User: The target is thiamine diphosphokinase from Trichococcus, possibly just one domain of it, and the binder is a 66-residue minibinder.

Target sequence: MPSQKVVIVVGGDQTGVAGLLGTYTEGYRFIGADRGALTLAEVLPQFDAAIGDFDSVSAAELERVKEKSARFMVLPAQKDETDTEAALAYAITAYQPEEIILLGALGGRLDHLMSNLWLCYHPRFKDSVAKIVVQDEQNTLRFFQPGNHQLTKDADKKYLSFVSMTPVKKLILCDVAYPLDARDYDHPVALVSNEFKQDKMTFSFEKGLLAVIQSKDKKK

Starting binder: SDEEDAEELARIEMKLEEAGGQMSDLMVMKEIYKDDPENMAFIEEMMADVEARMEYLERERAKLLS

Backbone model:
């Protein structure tokens, strides 16, 4: 089968999501969780699935979501997983995607943000974590497993940050303003506000999980 | 076989474990939607797809083990 690419809009802060959706065009599947499904319904003529308990959506809003989604799946209000978790599991099962873009997961309630980022620890997503890109207007976050990696600078993002999600062994950062040579971190660290020196950089590490964030300052 | 076969076997076993988890998730969804024929039909379609992938992977594993 051809490789699938999926955009999931979840129910956090919807600021700027409509604009970001415009950058994802042909070859993408679109899934909305809770209020994120409403954002998809407002921006797209149709999308692939709406999932959630929809407890924050009015009856009129829900009808619009139903009209524009190919699949409409109501989850029980009482469940052991978040709507983001359910949407990720659905996307992986339905599409076997090579790339998962997660929008609407940052900002707003801090507990939702933390829950969304903590999905990288969930055993059910172990083999998919490297396919997930968490994005909003200011940030692009990717997760990396051990190995050798190359990144290309996002044109509008000034800062490059490395956040250890686990203990990390032998972290090497090359072609950046603040290089590192084989550093170990036995406790959580956030190495923030590095910068690309050119359009590409490389890094490597032997053990652990890293979140790597390209970001920019908010305009006034 | 050799080092390449061992790596391929590990990849297949990882994909089988992943498919097993997907089937488990679908079984839960099947119970949730047991009184919803439209969603049930979709869930059963997904289960059939996962089963076909598991059968393919089992055949590939058998080749490497024999």
């Amino acid at each position: 089968m051809p490789s699938q690419k999926v955009v999931i809009v979840v129910g956090g802060d919807q600021t700027g999501v409509a604009g970001l959706l415009g950058t994802y065009t042909e070859g993408y599947r679109f899934i909305g969780a809770d209020r994120g499904a409403l954002t998809l319904a407002e921006v797209l003529p149709q999308f692939d699935a709406a999932i959630g308990d929809f407890d924050s959506v009015s009856a009129a809003e829900l009808e619009r979501v139903k009209e524009k989604s190919a699949r409409f799946m109501v989850l029980p209000a009482q469940k052991d997983e978040t709507d983001t978790e359910a949407a990720l599991a659905y996307a992986i099962t339905a599409y076997q995607p090579e790339e998962i873009i997660l929008l609407g997961a940052l900002g707003g309630r801090l507990d939702h943000l933390m829950s969304n980022l903590w999905l990288c620890y969930h055993p059910r997503f172990k083999d998919s974590v490297a396919k997930i890109v968490v994005q909003d207007e200011q940030n692009t976050l990717r997760f990396f497993q051990p190995g050798n990696h190359q990144l290309t600078k996002d044109a509008d993002k000034k800062y490059l940050s490395f956040v250890s999600m686990t203990p990390v062994k032998k972290l090497i950062l090359c072609d950046v303003a603040y290089p590192l040579d084989a550093r170990d971190y036995d406790h959580p660290v956030a190495l923030v506000s590095n910068e690309f020196k050119q359009d590409k950089m490389t890094f490597s590490f032997e053990k652990g999980l890293l979140a790597v964030i390209q970001s920019k300052d908010k305009k006034k | 076989s050799d080092e390449e076969d061992a790596e391929e076997l590990a990849r297949i076993e990882m994909k089988l474990e992943e498919a097993g988890g997907q089937m488990s998730d679908l079984m839960v969804m099947k119970e949730i939607y047991k009184d919803d024929p439209e969603n049930m039909a979709f869930i059963e379609e997904m289960m059939a797809d996962v089963e076909a992938r598991m059968e393919y992977l089992e055949r590939e594993r058998a080749k490497l083990l024999s």

What is the site like?

Model: It spans the target's strand R71 to L75, the following loop, a helix bearing Y90 and T93, and a charged patch around R124. Every structure and outcome here is computed, with no binding measurements behind it. Each mutant is built on and compared with the best design so far, called the reference.

User: What does Y33F+V50Q do to the binder?

Model: Y33 is in helix 1 and V50 in helix 2. Their contacts are unknown because the starting design has no reliable placement on the target. The pair is predicted to be neutral, so the reference stays. F33 lies against the target's M73, V74 and L75, and Q50 grazes its Q96, without any evident benefit.

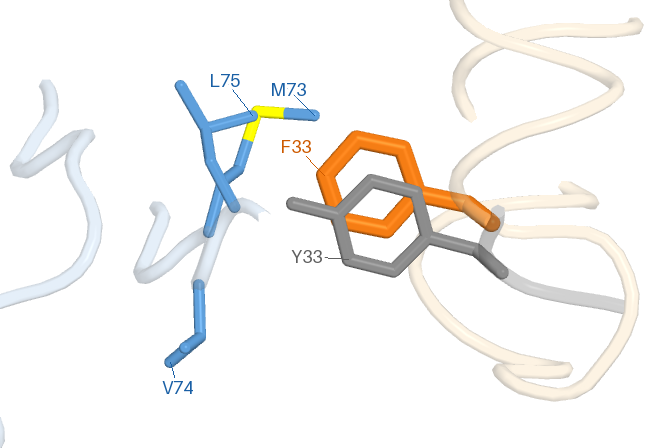
Y33F beside target M73, V74 and L75, with the old side chain gray, the new one orange and target residues blue. Here and below, any dashes link polar atoms that lie close in one sampled model; the description keeps to bonds found in a majority of the models.

User: And Q22K+Y33D?

Model: Both are helix 1 positions without known partners. This mutant ranks worse, and its placement is uncertain. Trading an aromatic ring for a charge may remove useful packing surface.

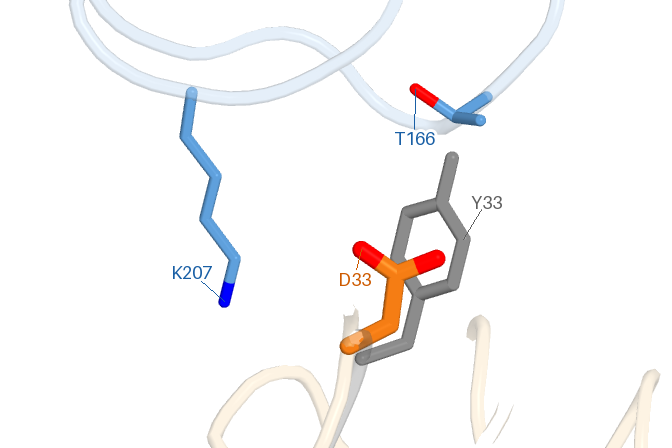
Y33D near target T166 and K207, with the old binder overlaid on the new pose.

User: What about M14H+E45L?

Model: Neither M14 in helix 1 nor E45 in helix 2 has defined contacts. The mutations are predicted to be deleterious. No dependable interface emerges to explain why.

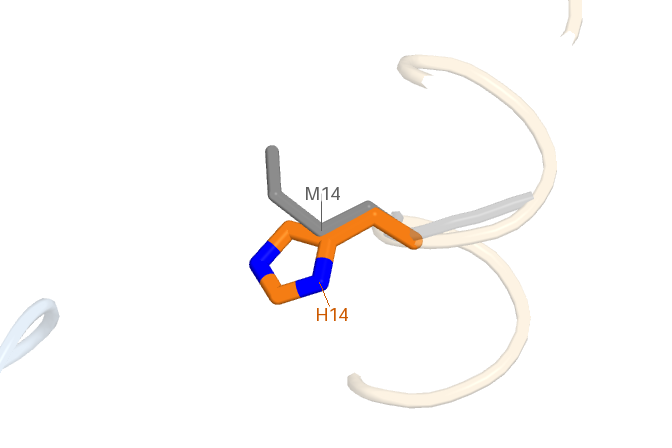
M14H, with the old binder overlaid on the new pose and no target residue nearby.

User: How does D25Y+F42R fare?

Model: It replaces an acid in helix 1 and an aromatic residue in helix 2, both without assigned partners. It is predicted to impair binding. The binder's position remains unresolved, and so does the cause.

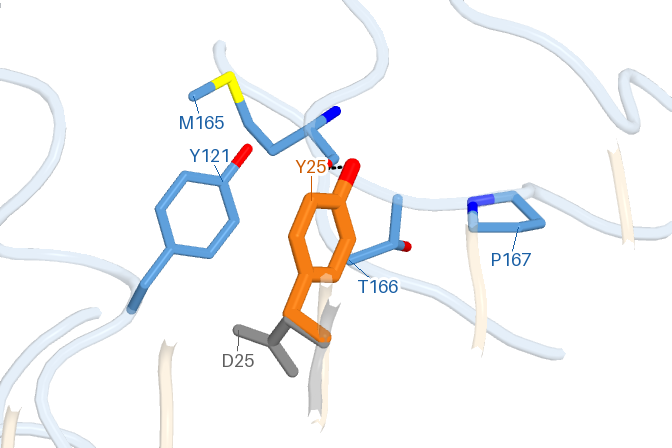
D25Y near target Y121, M165, T166 and P167, with the old binder superimposed on the new pose.

User: And L26Q+E45Y?

Model: L26 in helix 1 becomes polar and E45 in helix 2 aromatic; neither has established contacts. The result ranks worse, with no trustworthy structure to interpret.

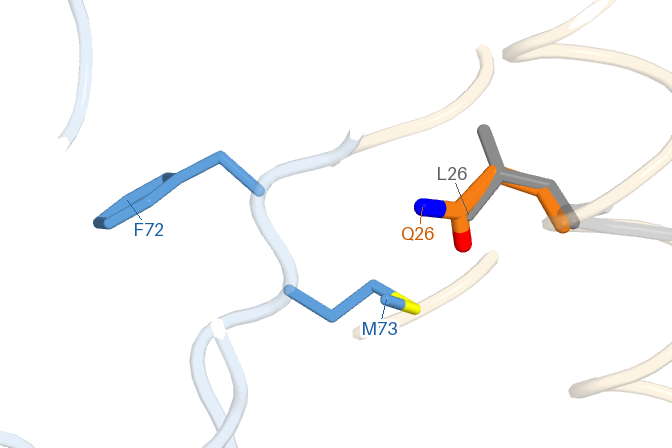
L26Q near target F72 and M73, with the old binder overlaid on the new pose.

User: What happens with M14K+R53S?

Model: Helix 1 gains a positive charge and helix 2 loses one, at positions whose partners are unknown. This is predicted to be damaging, though the complex is too uncertain to suggest a reason.

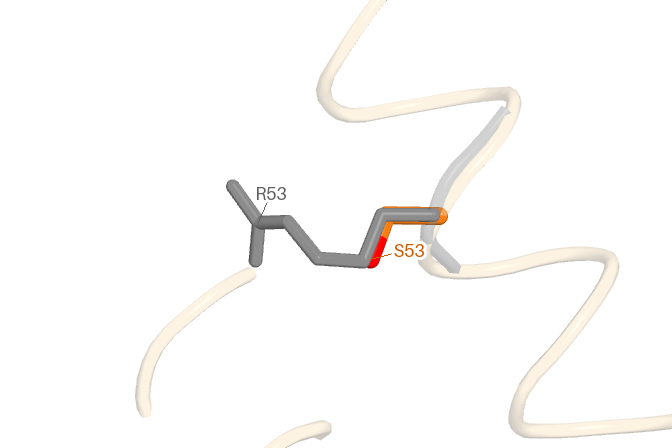
R53S, with the old binder superimposed on the new pose and no target residue in range.

User: And M14T+M46R?

Model: Each helix loses a methionine with no known contacts. The mutant ranks worse and still has no settled position to explain it. The starting design remains the reference.

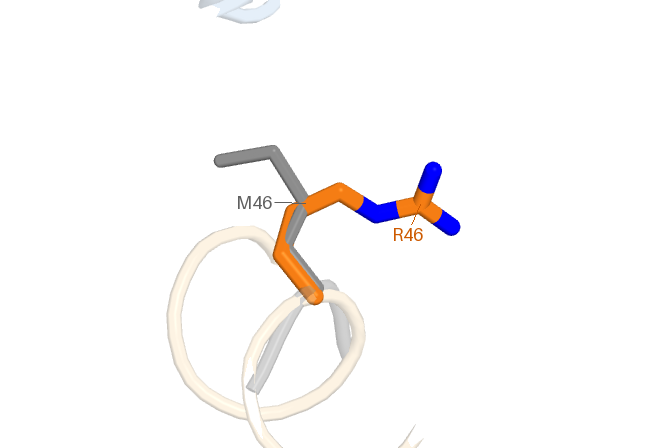
M46R, with the old binder overlaid on the new pose and no target residue close by.

User: What does V28R+F42H do?

Model: V28 in helix 1 and F42 in helix 2 are hydrophobic residues without defined partners. This mutant ranks far better and becomes the reference. H42 rests against the target's R71, M73 and Y90 and hydrogen-bonds to Y90. Histidine keeps a flat ring while adding polar nitrogens, which may help fix the binder in place. R28 sits near the target's R124, a seemingly unfavorable pairing of like charges, but the effects of the two mutations cannot be separated.

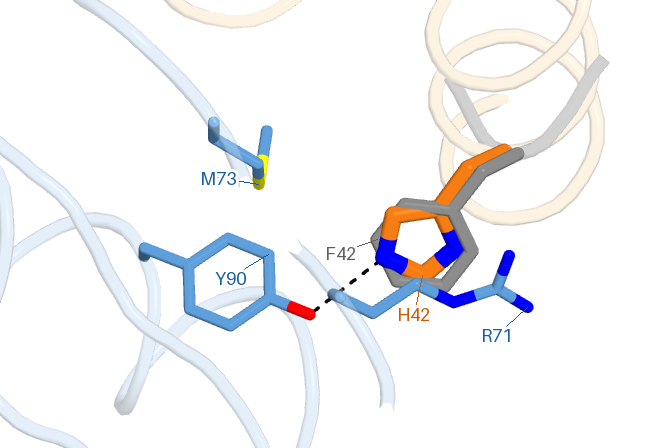
F42H with target R71, M73 and Y90.

User: What about N39P+R53Q?

Model: Both lie in helix 2. N39 hydrogen-bonds to the backbone of target F72, while R53 lies against target Q96 and hydrogen-bonds to it. The pair is predicted to be severely damaging, and the binder loses its reliable placement. Proline lacks asparagine's side-chain amide and glutamine is shorter than arginine, so either could remove an anchor.

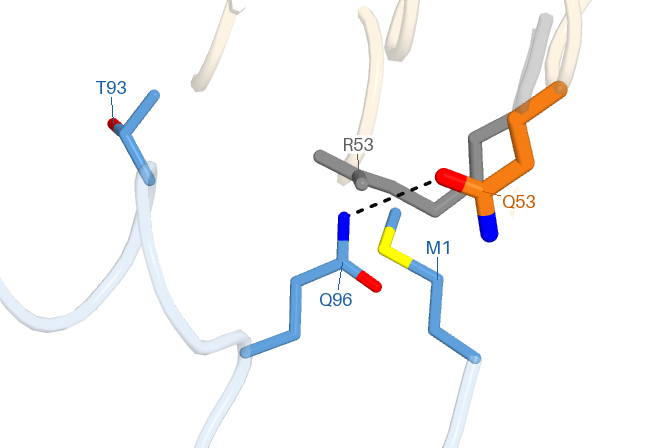
R53Q with target M1, T93 and Q96.

User: And L26A+I32Y?

Model: In helix 1, L26 contacts target T93 and I32 contacts target P76. The mutations are predicted to improve binding, and both are carried forward. A26 only brushes T93, but Y32 spreads across the target's L75, P76 and K79 and hydrogen-bonds to its E81. A ring tipped with a hydroxyl plausibly suits this partly hydrophobic, partly charged loop, and the smaller alanine may let the helix settle differently. Binder R28 gains a salt bridge to E81, while binder D25 and M29 meet target A89 and Y90, respectively. Binder M14 loses contact with target D127.

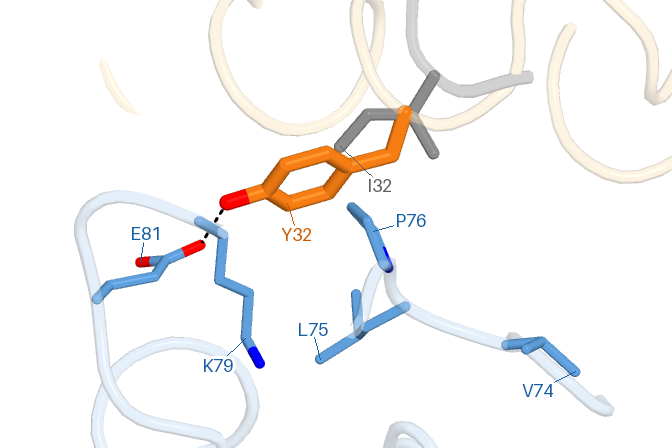
I32Y with target V74, L75, P76, K79 and E81.

User: How does Y33R+R53I compare?

Model: Y33 lies on target M73 and V74 and hydrogen-bonds to the V74 backbone, while R53 holds target Q96. The mutant ranks far worse. R33 keeps the backbone bond and the M73 contact, but I53 hardly reaches Q96. Binder Q22 picks up a hydrogen bond to Q96, while binder Y32 loses its bond to target E81. The lost polar contacts may outweigh the new one.

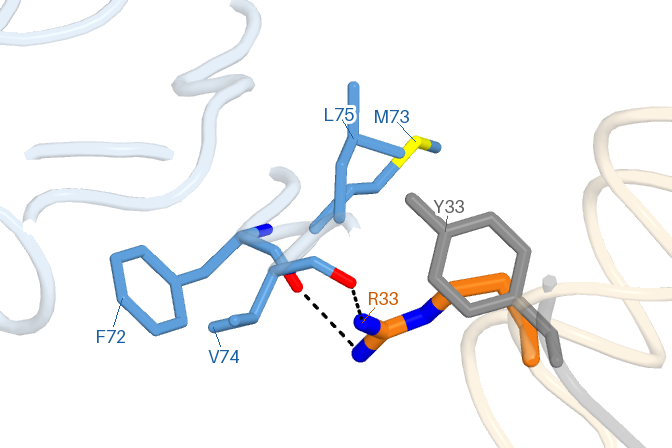
Y33R with target F72, M73, V74 and L75.

User: And E38V+R53E?

Model: E38 in helix 2 only skims target R71, whereas R53 bonds to target Q96. The prediction is that this pair impairs binding. Neither new residue keeps a steady contact. Position 53 is the likelier cause, since it has more to lose and glutamate lacks arginine's reach and hydrogen-bond donors.

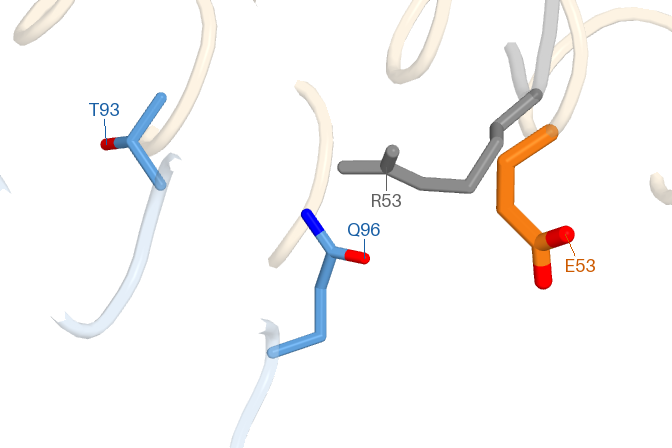
R53E with target T93 and Q96.

User: What about R28Q+Y33W?

Model: R28 forms a salt bridge with target E81 near target R124, and Y33 sits on the target strand at M73 and V74. The combination is predicted to be deleterious. Q28 makes only glancing contact with E81 and R124. W33 keeps the V74 backbone bond and rests on M73 and L75. Losing the salt bridge may cost more than easing the repulsion saves, although tryptophan's bulk could also matter.

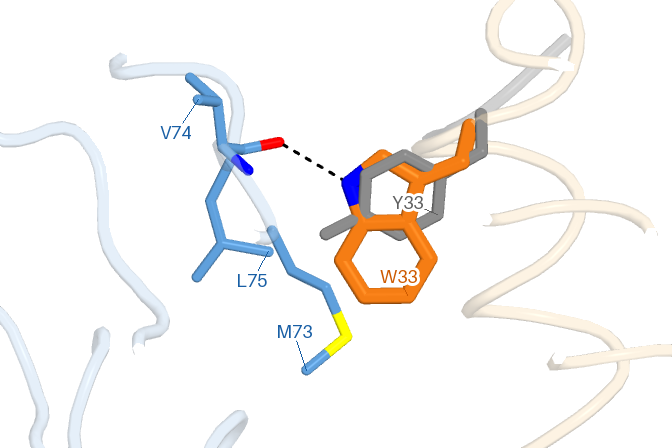
Y33W with target M73, V74 and L75.

User: And D49V+R53H?

Model: D49 in helix 2 has no persistent partner, and R53 engages target Q96. This mutant ranks worse, leaving the reference unchanged. Neither V49 nor H53 holds on to the target, which suggests that histidine is too short to stand in for arginine.

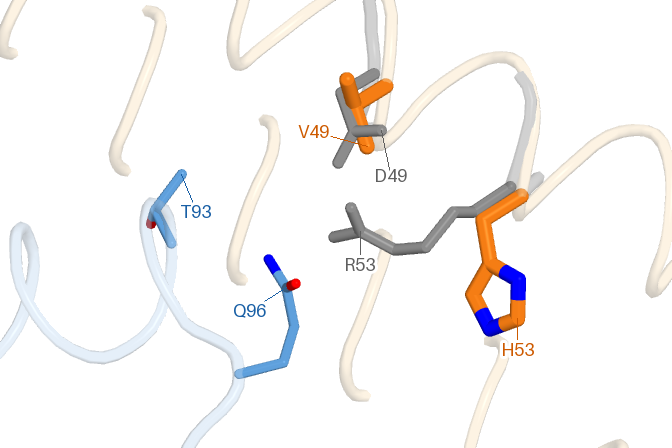
D49V+R53H with target T93 and Q96.

User: What does G21Q+Y33M do?

Model: G21 in helix 1 makes no stable contact, while Y33 touches target M73 and V74 and bonds to the V74 backbone. The pair is predicted to be advantageous and joins the reference. Q21 reaches target R124. M33 keeps the M73 contact but gives up the hydrogen bond, so that bond appears dispensable here. Binder M29 now also meets target L75, and binder N39 meets M73. The gain could come from glutamine's reach, from flexible methionine letting its neighbors fit closer, or from both.

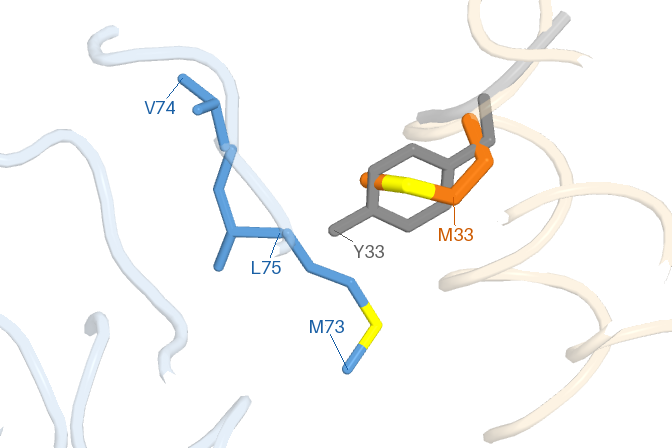
Y33M with target M73, V74 and L75.

User: And E17Y+R53F?

Model: E17 in helix 1 forms a salt bridge with target K126, close to the like-charged target D127, and R53 bonds to target Q96. These mutations are predicted to be damaging and are not kept. Y17 merely grazes the target's P123, K126 and D127, and F53 has no steady partner. Binder Q22 gains a hydrogen bond to Q96, but binder Q21 loses contact with target R124. The rings apparently offer too little packing to replace the polar interactions.

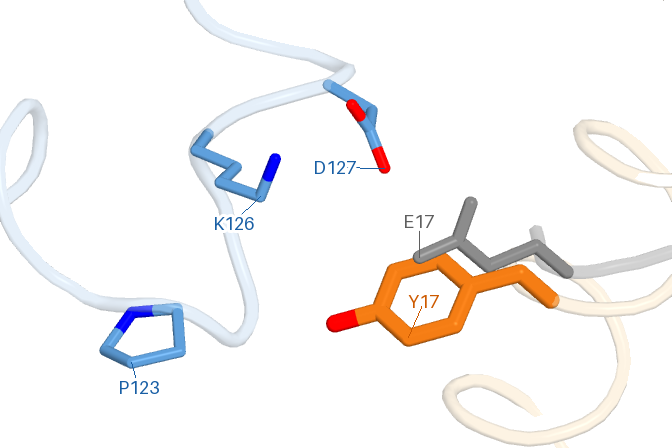
E17Y with target P123, K126 and D127.

User: Which design is best overall?

Model: The one carrying G21Q+L26A+V28R+I32Y+Y33M+F42H. It ranks far better than the start, and its interface is predicted with confidence.

Final sequence: SDEEDAEELARIEMKLEEAGQQMSDAMRMKEYMKDDPENMAHIEEMMADVEARMEYLERERAKLLS

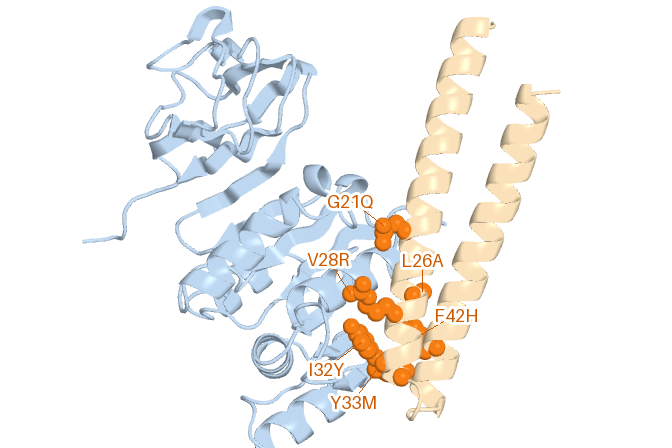
The final complex, with the target pale blue, the binder pale orange and side chains that differ from the start as orange spheres.

User: What does this target want from a binder?

Model: The predictions favor a hydrophobic center edged with polar contacts. Binder methionines fill that center: M29 on target L75 and Y90, M33 on target M73, and M46 on target Y90, T93 and A94.

On helix 1, they favor a hydrogen-bonding aromatic at 32 and a long positive side chain at 28, both engaging target E81. Acids at 17 and 25 pair with target K126 and R124, respectively. Glutamine at 21 rests on R124, glutamine at 22 on target I92 and T93, and a small residue suffices at 26. On helix 2, they favor asparagine at 39 for the backbone of target F72, a polar ring at 42 for target Y90, and arginine at 53 for target Q96.

The clearest thing to avoid is replacing binder R53, since every mutant that does so ranks worse. The predictions also argue against proline at 39, charged residues at 33, and giving up the salt bridges at 17 or 28. All mutations come in pairs, so each single-position preference remains an inference.